Interviewer: The target is a lipoprotein from Streptomyces inhibens, possibly just one domain of it, and the binder is a nanobody.

Target sequence: MRRQIRGALGAALLAGAVFGCAGGDSGAGGDGPAVASIGGAGSACALPVTFDVAKPWKTKRTEPVNDSSSWFHFSHACEIEAGTGDAKVTLSVHTPDGPVGDSPQKVMDSFQGAGLANYGEHTSDYHYNKSKVASSPALEMDYRMSPPDLQIKPSRHRRLAVVTPKGTVVLSADGSEGPASRAFQLAKSSMKVTSS

Starting nanobody: QVQLVESGGGLVQAGGSLRLSCAASGYTSGILNMGWFRQAPGKEREGVAAMNLYTGSTLYADSVKGRFTISRDKGKNTVYLQMDSLKPEDTATYYCAAITVDSPGFFFSHWGQGTQVTVSS

Predicted complex (target, then binder):
């Protein structure tokens, strides 16, 4: 039996931090989707960064699981489902538990597992974009996965590596291509380094 | 829906060998990586060996390099862990794990029930 420990906030009860709909759904120029901020200090999903997710959402895992850390040097720090039905997206945050490098590119290379995430002809159409989260350097990467089984639909995987003074994170977004892209962009554009 | 079943565990004397097998069933066409993890009593689970099923690339924990070998049946989703020169510190429950096209991030998300390996002096 695998011994996975789920945090006390393993409940998707970040709903207690619900914003975006204070006093109603009305906003300037029209209603936008309600959002919640994830990653704040003192939360069950405390991270070196905060970012927004669209509602409804729930936290699936808020405790590290040492299931890949000894050779990937990352722990799965947080996992959030955002959206419902066909719009469902999983956001995953990994943090280092070993040497991963001191630049976003080195962090991304380590996260890819030195070839363990390279699936030959089944991964294609790679894009890399340098960016910043506040003053912290970041690297966005995405690629297409075309599984060998034609009954499994192609997917696009998105990752953001951020090297901050508070720690390094890798954010991943997985789901249907449209919803996953929107959730990733919301998290990236809203991302801030956690204050101390 | 991927199911992983380990076999081949047991009791062996130090310096001996064992071969573990992991058979995958269900939606096996979506499996991207397979690997072996272990957990000794009172310790965190740690990675032992992993293989990318597309490229054949492998990764080993430093503590097992040169003693353990991961391999697979070509064209099948069965992997093996050949464990040679076994030491008492290799005593643990060994788990097979998989990364699939549906796994979030780069994360082993499918796990077997485990098989016990006990190495006596």
């Amino acid at each position: 039996m695998r011994r996975q420990i789920r945090g006390a906030l393993g409940a998707a009860l970040l709903a207690g931090a619900v914003f975006g709909c204070a006093g109603g759904d009305s906003g300037a120029g029209g209603d936008g989707p309600a959002v919640a901020s994830i990653g704040g200090a003192g939360s069950a999903c405390a991270l070196p960064v905060t970012f927004d997710v669209a509602k409804p959402w729930k936290t699936k895992r808020t405790e590290p699981v040492n299931d890949s850390s000894s050779w990937f040097h990352f722990s799965h720090a947080c996992e959030i489902e955002a959206g419902t039905g066909d719009a469902k997206v999983t956001l995953s945050v990994h943090t280092p538990d070993g040497p991963v490098g001191d630049s976003p590119q080195k962090v991304m290379d380590s996260f890819q597992g030195a070839g363990l995430a390279n699936y030959g002809e089944h991964t294609s159409d790679y894009h890399y974009n340098k960016s910043k989260v506040a003053s912290s350097p970041a690297l966005e990467m995405d690629y297409r996965m075309s599984p060998p089984d034609l009954q499994i639909k192609p997917s696009r995987h998105r990752r953001l590596a951020v090297v901050t003074p508070k720690g390094t994170v890798v954010l991943s977004a997985d789901g249907s291509e449209g919803p996953a892209s929107r959730a990733f962009q919301l998290a990236k554009s809203s991302m801030k380094v956690t204050s101390s | 829906q991927v199911q992983l079943v380990e076999s081949g565990g047991g009791l062996v004397q130090a310096g001996g060998s064992l071969r573990l097998s992991c058979a995958a069933s269900g939606y096996t066409s979506g499996i991207l990586n397979m690997g072996w993890f272990r957990q000794a009593p009172g310790k965190e689970r740690e990675g032992v060996a992993a293989m990318n099923l597309y490229t054949g690339s492998t990764l080993y924990a430093d503590s097992v390099k040169g003693r353990f070998t991961i391999s697979r049946d070509k064209g099948k989703n069965t992997v093996y862990l050949q464990m040679d020169s076994l030491k008492p510190e290799d005593t643990a429950t060994y788990y097979c794990a998989a990364i699939t096209v549906d796994s979030p991030g780069f994360f082993f998300s499918h796990w077997g029930q485990g098989t016990q390996v006990t190495v006596s002096s």

Where does the nanobody sit?

Designer: Against a surface of strands, loops and helical turns. Its CDR1 and CDR2 loops meet near the target's Leu116 and Tyr119, while CDR3 reaches the target's Phe72, His76 and Pro147. Residues are numbered sequentially along each chain, not by an antibody scheme. All structures and binding changes here are computed, and none is measured.

Interviewer: Each trial edits the parent sequence, meaning the best nanobody so far. What does Asn33→Ala/Ile99→Met do, in CDR1 and CDR3?

Designer: It is predicted to destabilize the complex. Asn33 hydrogen-bonds to the target's Tyr119 and Leu116 backbone, which alanine's side chain cannot do, while Ile99 only grazes Tyr119. The variant has no reliable placement, and either edit could be responsible.

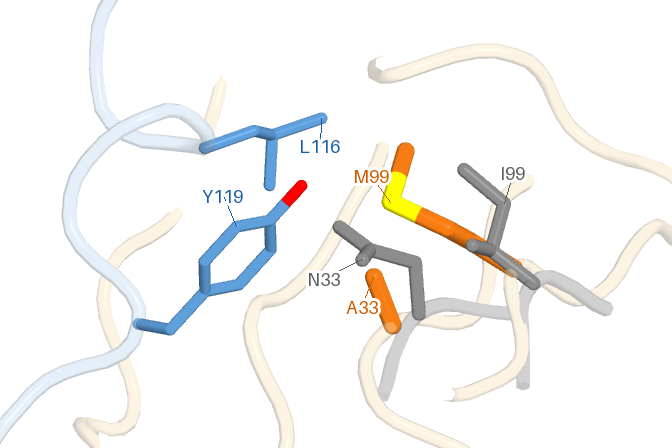
Asn33→Ala/Ile99→Met by the target's Leu116 and Tyr119, with old side chains gray, new ones orange and target residues blue. Only one of the repeated predictions is pictured each time, with dashes for its possible hydrogen bonds; the text counts only contacts that most of the models share.

Interviewer: And Asn52→Lys/Leu59→Gly, both in CDR2?

Designer: Predicted binding is weaker, with the docking uncertain. Asn52 hydrogen-bonds to the target backbone at Gly115, Leu116 and Asn118, a fit that long, charged lysine probably cannot copy. Glycine also removes the side chain that lies against the target's Trp71 and Leu116.

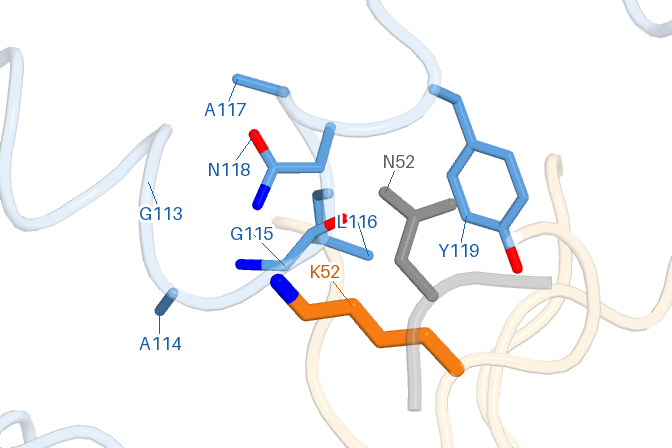
Asn52→Lys beside the target stretch from Gly113 to Tyr119.

Interviewer: What about Gly105→Asp/Phe106→Met in CDR3?

Designer: That pair is predicted to destabilize the complex, and no clear arrangement emerges. Gly105 skims the target's Arg159, Ser172 and Asp174, so aspartate could meet repulsion as well as attraction. Methionine gives up the flat ring resting on the target's Gln112 and Ala117.

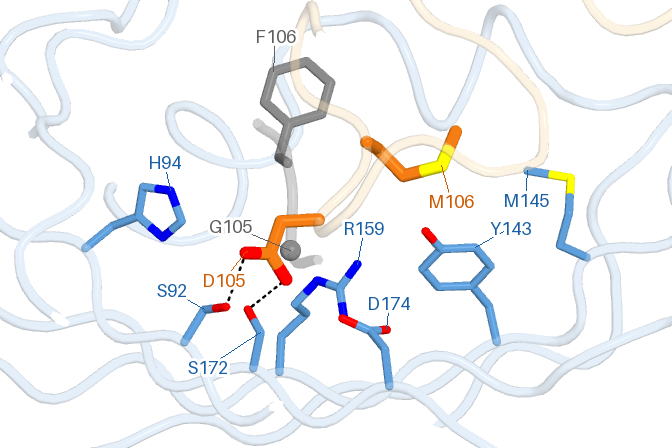
Gly105→Asp/Phe106→Met near the target's Tyr143, Met145, Arg159 and Asp174.

Interviewer: Further along CDR3, Phe107→Pro/Phe108→Tyr?

Designer: Weaker predicted binding, without a trustworthy structure. The two phenylalanines lean on the target's His76 and Phe72, respectively. Proline removes one aromatic ring and constrains the backbone, while tyrosine adds a hydroxyl that may be awkward to bury.

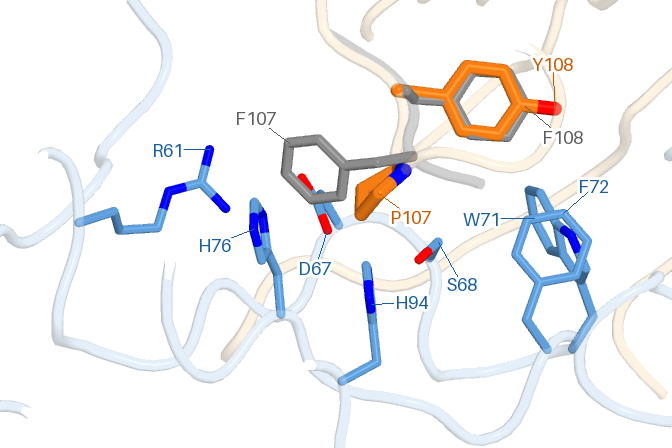
Phe107→Pro/Phe108→Tyr overlaid on the parent's pose, near the target's Phe72 and His76.

Interviewer: How does Leu32→Val/Tyr54→Trp fare, in CDR1 and CDR2?

Designer: It is predicted to stabilize the complex and becomes the parent sequence. Trp54 keeps tyrosine's contacts with the target's Tyr119, His122 and Pro148 and adds Met145 and Pro147. The smaller Val32 stays on Tyr119 but leaves Met145, which the binder's Phe106 now reaches too. The broader ring plausibly covers this largely nonpolar patch better, though the edits act together. The gain comes despite lost hydrogen bonds from Ser29 to the target's Asp149 and from Asn33 to its Leu116 backbone.

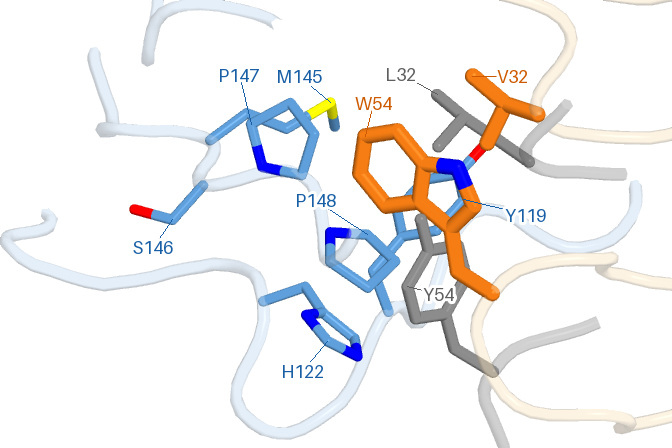
Leu32→Val/Tyr54→Trp among the target's Tyr119, His122, Met145, Pro147 and Pro148.

Interviewer: From that parent, Trp54→Asn/Phe107→Thr?

Designer: Predicted binding is much weaker. Small polar side chains replace Trp54 on its patch and Phe107, which in this parent nestles among the target's Phe74, His94, Phe111 and Ala114. The variant's position is unresolved, but losing so much nonpolar surface is a likely cause.

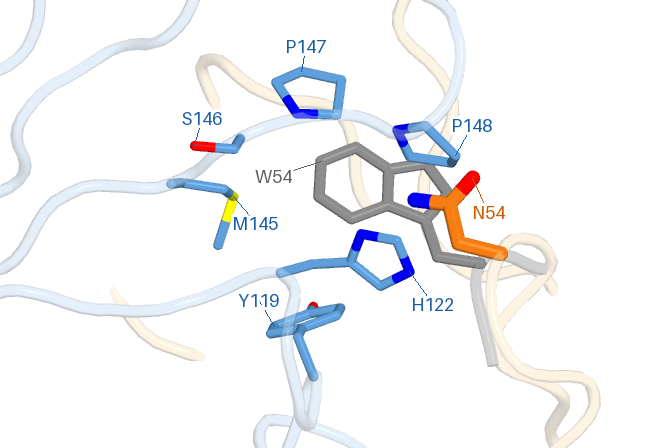
Trp54→Asn overlaid on the parent's pose, by the target's Tyr119, Met145 and Pro148.

Interviewer: What happens with Ser29→Ala/Val32→Phe in CDR1?

Designer: The edits are predicted to destabilize the complex. Position 29 still only brushes the target's Asp149 and Ile152, and Phe32 meets Tyr119 as valine does, so the bulk adds no partner. In CDR3, Pro104 loses the target's His76 and Phe107 loses Ala114, hinting at an indirect effect.

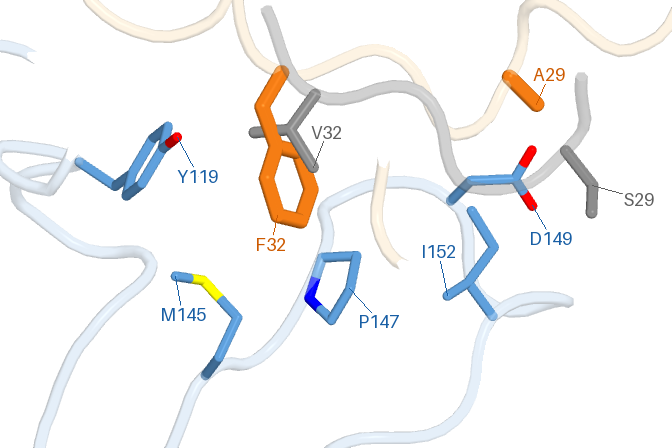
Ser29→Ala/Val32→Phe near the target's Tyr119, Asp149 and Ile152.

Interviewer: And Phe106→Trp/Phe108→Ile?

Designer: Much weaker predicted binding, and no dependable pose. Phe106 fits against the target's Tyr119, Met145 and His157, where tryptophan may be too large. Isoleucine, branched close to the backbone, replaces the ring touching the target's Phe72.

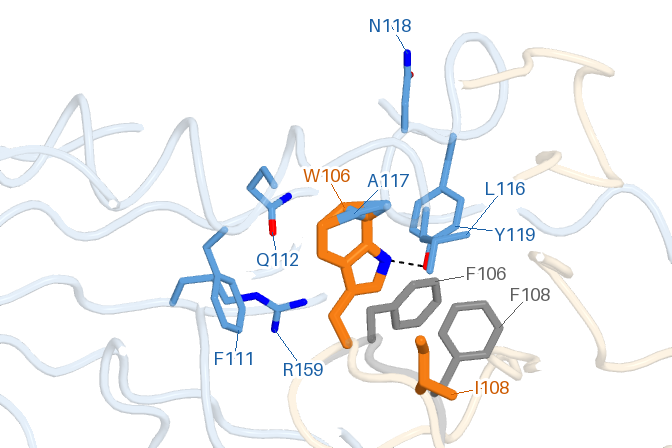
Phe106→Trp/Phe108→Ile with the target's Phe111, Leu116, Tyr119 and Arg159.

Interviewer: What of Trp54→Tyr/Thr55→Ser in CDR2?

Designer: They are predicted to destabilize the complex greatly. Tyrosine shrinks the ring at 54, and serine removes a methyl group from Thr55, which touches the target's Tyr119. Both may loosen the grip on that residue, although the modelled placement is too uncertain to show it.

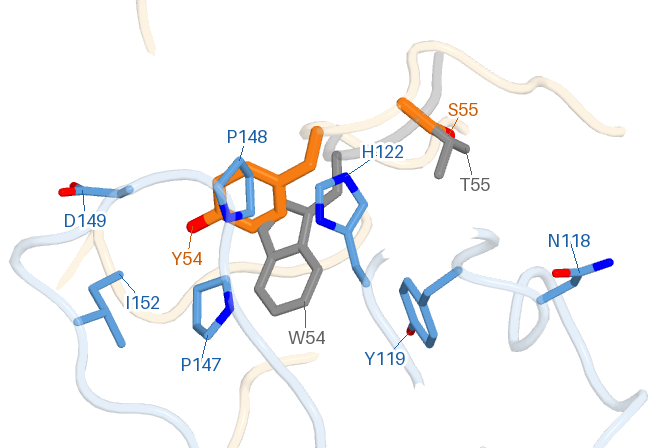
Trp54→Tyr/Thr55→Ser overlaid on the parent's pose, near the target's Tyr119, His122 and Pro148.

Interviewer: How about Thr58→Ala in CDR2 with Phe108→Ile?

Designer: Predicted binding is far weaker, and the variant finds no settled position. Thr58 has no consistent target contact, whereas Phe108 touches the target's Phe72. Both variants with Ile108 fare badly, which casts suspicion on it without isolating it.

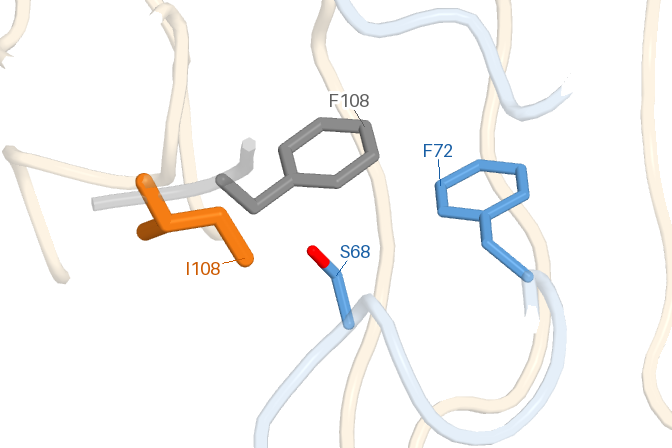
Phe108→Ile beside the target's Ser68 and Phe72.

Interviewer: And Trp54→Phe/Phe106→Thr?

Designer: A large destabilization is predicted. Both original rings touch the target's Tyr119 and Met145, so shrinking them together probably uncovers that shared surface. There is no credible structure to confirm this.

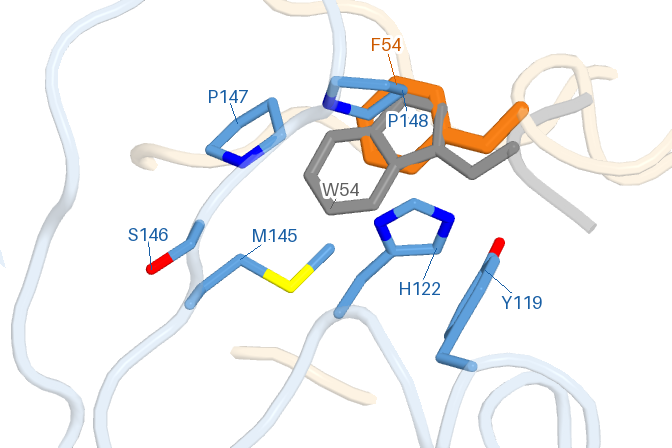
Trp54→Phe by the target's Tyr119, His122, Met145 and Pro147.

Interviewer: What does Ser29→Asp/Asn33→Asp do in CDR1?

Designer: It makes predicted binding weaker. Asp33 preserves asparagine's contact with the target's Leu116 and its hydrogen bond to Tyr119. Asp29, however, puts a negative charge close to the target's Asp149, so repulsion is a reasonable suspect. The binder's Phe107 also slips off the target's Ala114.

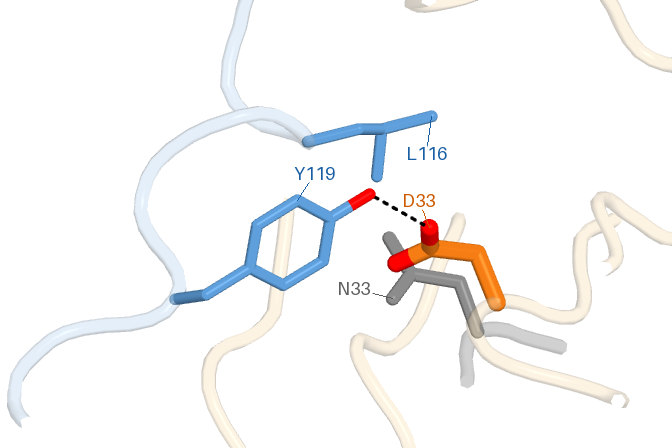
Asn33→Asp next to the target's Leu116 and Tyr119.

Interviewer: Back in CDR3, Gly105→Val/Phe107→Leu?

Designer: Predicted binding is essentially unchanged, and the parent sequence stays. Position 105 trades a backbone hydrogen bond to the target's Arg159 for contact with Phe111. Leu107 leaves the aromatic cluster that phenylalanine occupies and meets the target's Asn66. Valine may partly replace the lost packing.

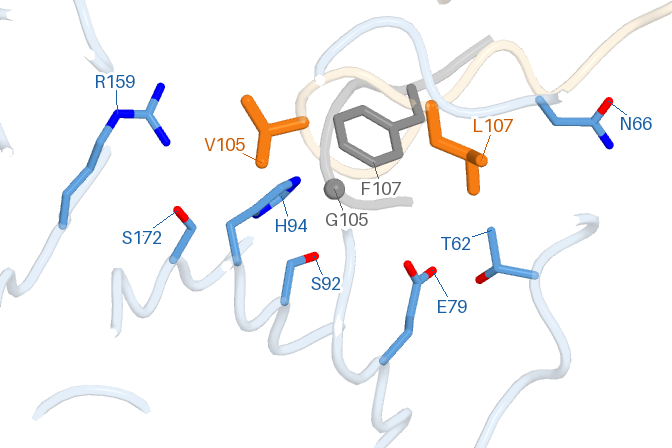
Gly105→Val/Phe107→Leu, with the old binder overlaid on the new pose, near the target's Asn66, His94 and Arg159.

Interviewer: What about Ser57→Arg in CDR2 with Phe107→Tyr?

Designer: The pair is predicted to destabilize the complex. Arg57 reaches the target's Asn118, where serine has no lasting contact. Tyr107 leaves the cluster to lie against the target's His76 and hydrogen-bond to Arg61, perhaps because its hydroxyl needs a polar partner. The nanobody shifts, and Phe106 exchanges the target's Met145 and His157 for Phe72, Phe111 and Ala117. New contacts need not repay those they displace.

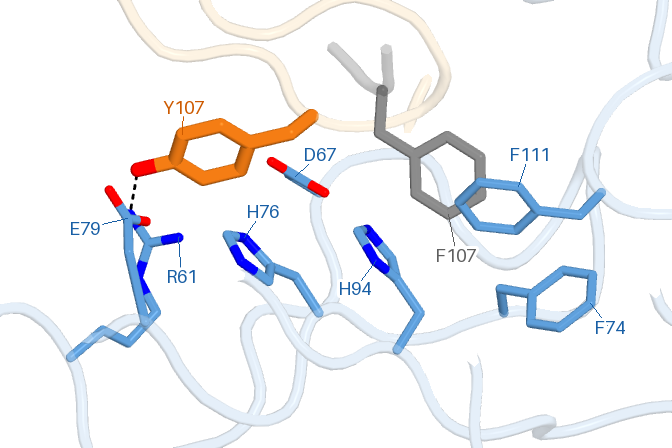
Phe107→Tyr among the target's Arg61, Phe74, His76 and His94.

Interviewer: And Asn33→Thr/Trp54→Tyr?

Designer: Here predicted binding is weaker. Thr33 hydrogen-bonds to the target's Leu116 backbone instead of Tyr119, and Tyr54 lacks tryptophan's reach to Met145 and Pro147. As the binder moves, Asn52 and Thr55 lose their packing against Tyr119, and Phe106 loses Met145. That thinner coverage may explain the result.

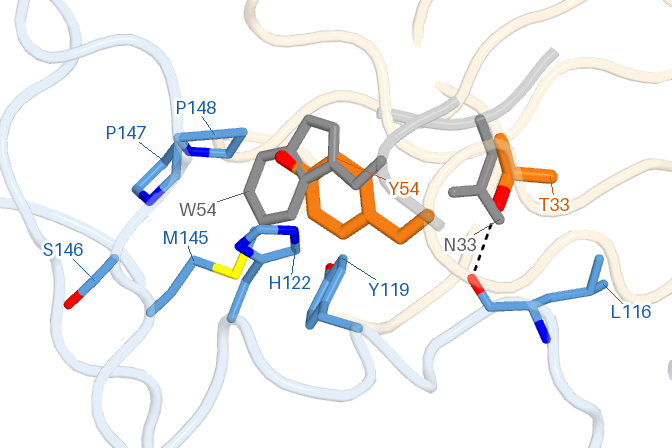
Asn33→Thr/Trp54→Tyr near the target's Leu116, Tyr119, Met145 and Pro147.

Interviewer: What comes of Asn33→Ala/Phe108→Pro?

Designer: It is predicted to stabilize the complex greatly and becomes the parent sequence. Ala33 gives up the hydrogen bond to the target's Tyr119 and only grazes Leu116. Pro108 rests on the target's Trp71, whereas phenylalanine touches Phe72. The binder's Leu59 loses Trp71 and Leu116, but the framework engages: Arg45 lies against the target's Ser69, and Arg45 and Gly47 form backbone-to-backbone hydrogen bonds with Ser70.

Proline stacks well on aromatic rings and may shape CDR3 so that this target loop can approach. Ala33 also appears in the weaker variant with Met99, so its effect may depend on context, and neither edit can take sole credit.

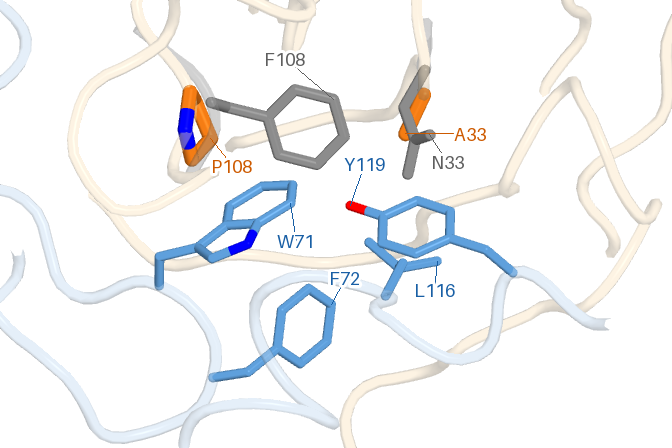
Asn33→Ala/Phe108→Pro with the target's Trp71, Phe72, Leu116 and Tyr119.

Interviewer: From there, Gly35→Ala in CDR1 with Phe106→Asp?

Designer: Predicted binding is much weaker. Ala35 loses glycine's faint touch on the target's Trp71. Phe106 now sits against the target's Tyr143, Met145 and His157, but Asp106 lies by Leu116 and Ala117, nonpolar neighbors poorly suited to a charge. The framework's bonds to the target's Ser70 also disappear.

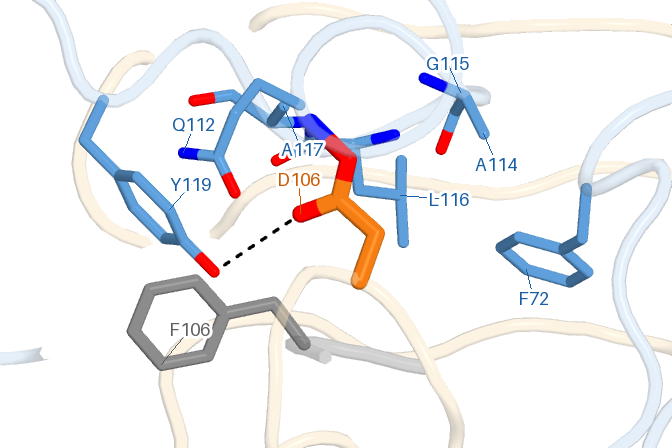
Phe106→Asp, with the old binder overlaid on the new pose, near the target's Leu116, Ala117 and Tyr119.

Interviewer: And Tyr27→Phe/Ser29→Ala in CDR1?

Designer: These are predicted to destabilize the complex severely. Each edit removes a hydroxyl, and the light contacts with the target's Ile152 and Asp149 vanish. The nanobody shifts, and its framework lets go of the target's Ser69 and Ser70. The marginal CDR1 contacts don't explain so large an effect.

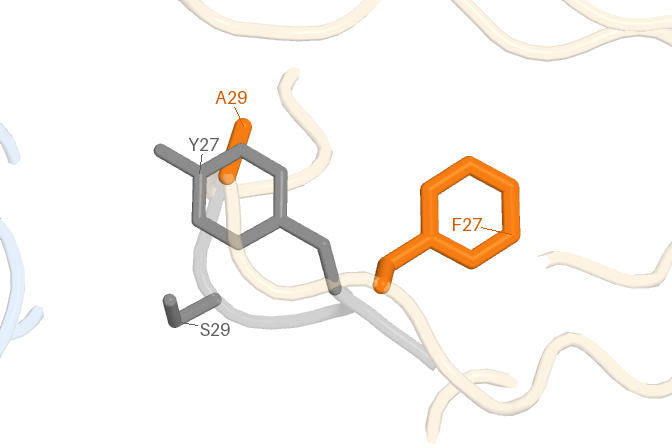
Tyr27→Phe/Ser29→Ala, with the old binder overlaid on the new pose and no target residue close enough to draw.

Interviewer: Which design comes out best overall?

Designer: The one carrying Leu32→Val/Asn33→Ala/Tyr54→Trp/Phe108→Pro. Its predicted binding is far stronger than the starting nanobody's, and its interface is modelled with confidence.

Final sequence: QVQLVESGGGLVQAGGSLRLSCAASGYTSGIVAMGWFRQAPGKEREGVAAMNLWTGSTLYADSVKGRFTISRDKGKNTVYLQMDSLKPEDTATYYCAAITVDSPGFFPSHWGQGTQVTVSS

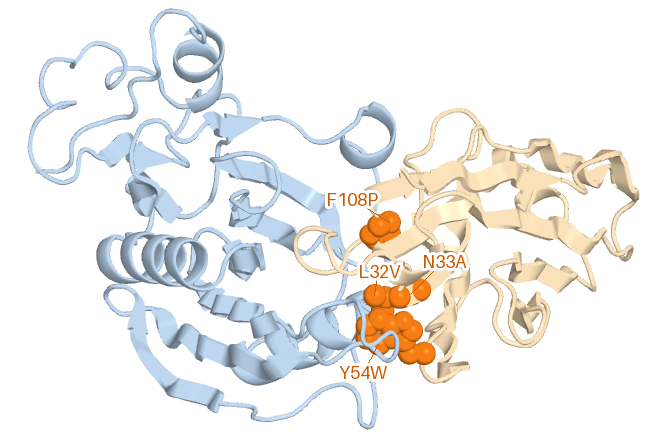
The whole final complex, with the target pale blue, the binder pale orange and side chains that differ from the start as orange spheres.

Interviewer: So what does this target want from a binder?

Designer: The predictions favor broad nonpolar coverage, supported by hydrogen bonds to the target's backbone. Around the target's Tyr119, Met145 and Pro148, that means a large aromatic at binder position 54, preferably tryptophan. Compact Val32 sits alongside, while the small polar Asn52 and Thr55 bond to the target backbone at Leu116 and Asn118.

In CDR3, they favor Phe106 against the target's Tyr143, Met145 and His157, and a hydrophobic residue at 107, where phenylalanine meets the target's Trp71, Phe74, His94 and Phe111. Leucine is tolerated there alongside Val105. Pro108, paired with Ala33, rests on Trp71 and accompanies backbone pairing between the framework's Arg45 and Gly47 and the target's Ser70.

They disfavor smaller side chains at 54, replacing Phe106, polar groups at 107, isoleucine at 108, a negative charge near the target's Asp149, and stripping the hydroxyls from Tyr27 and Ser29. Because every trial pairs its edits, these preferences for single positions remain inferences.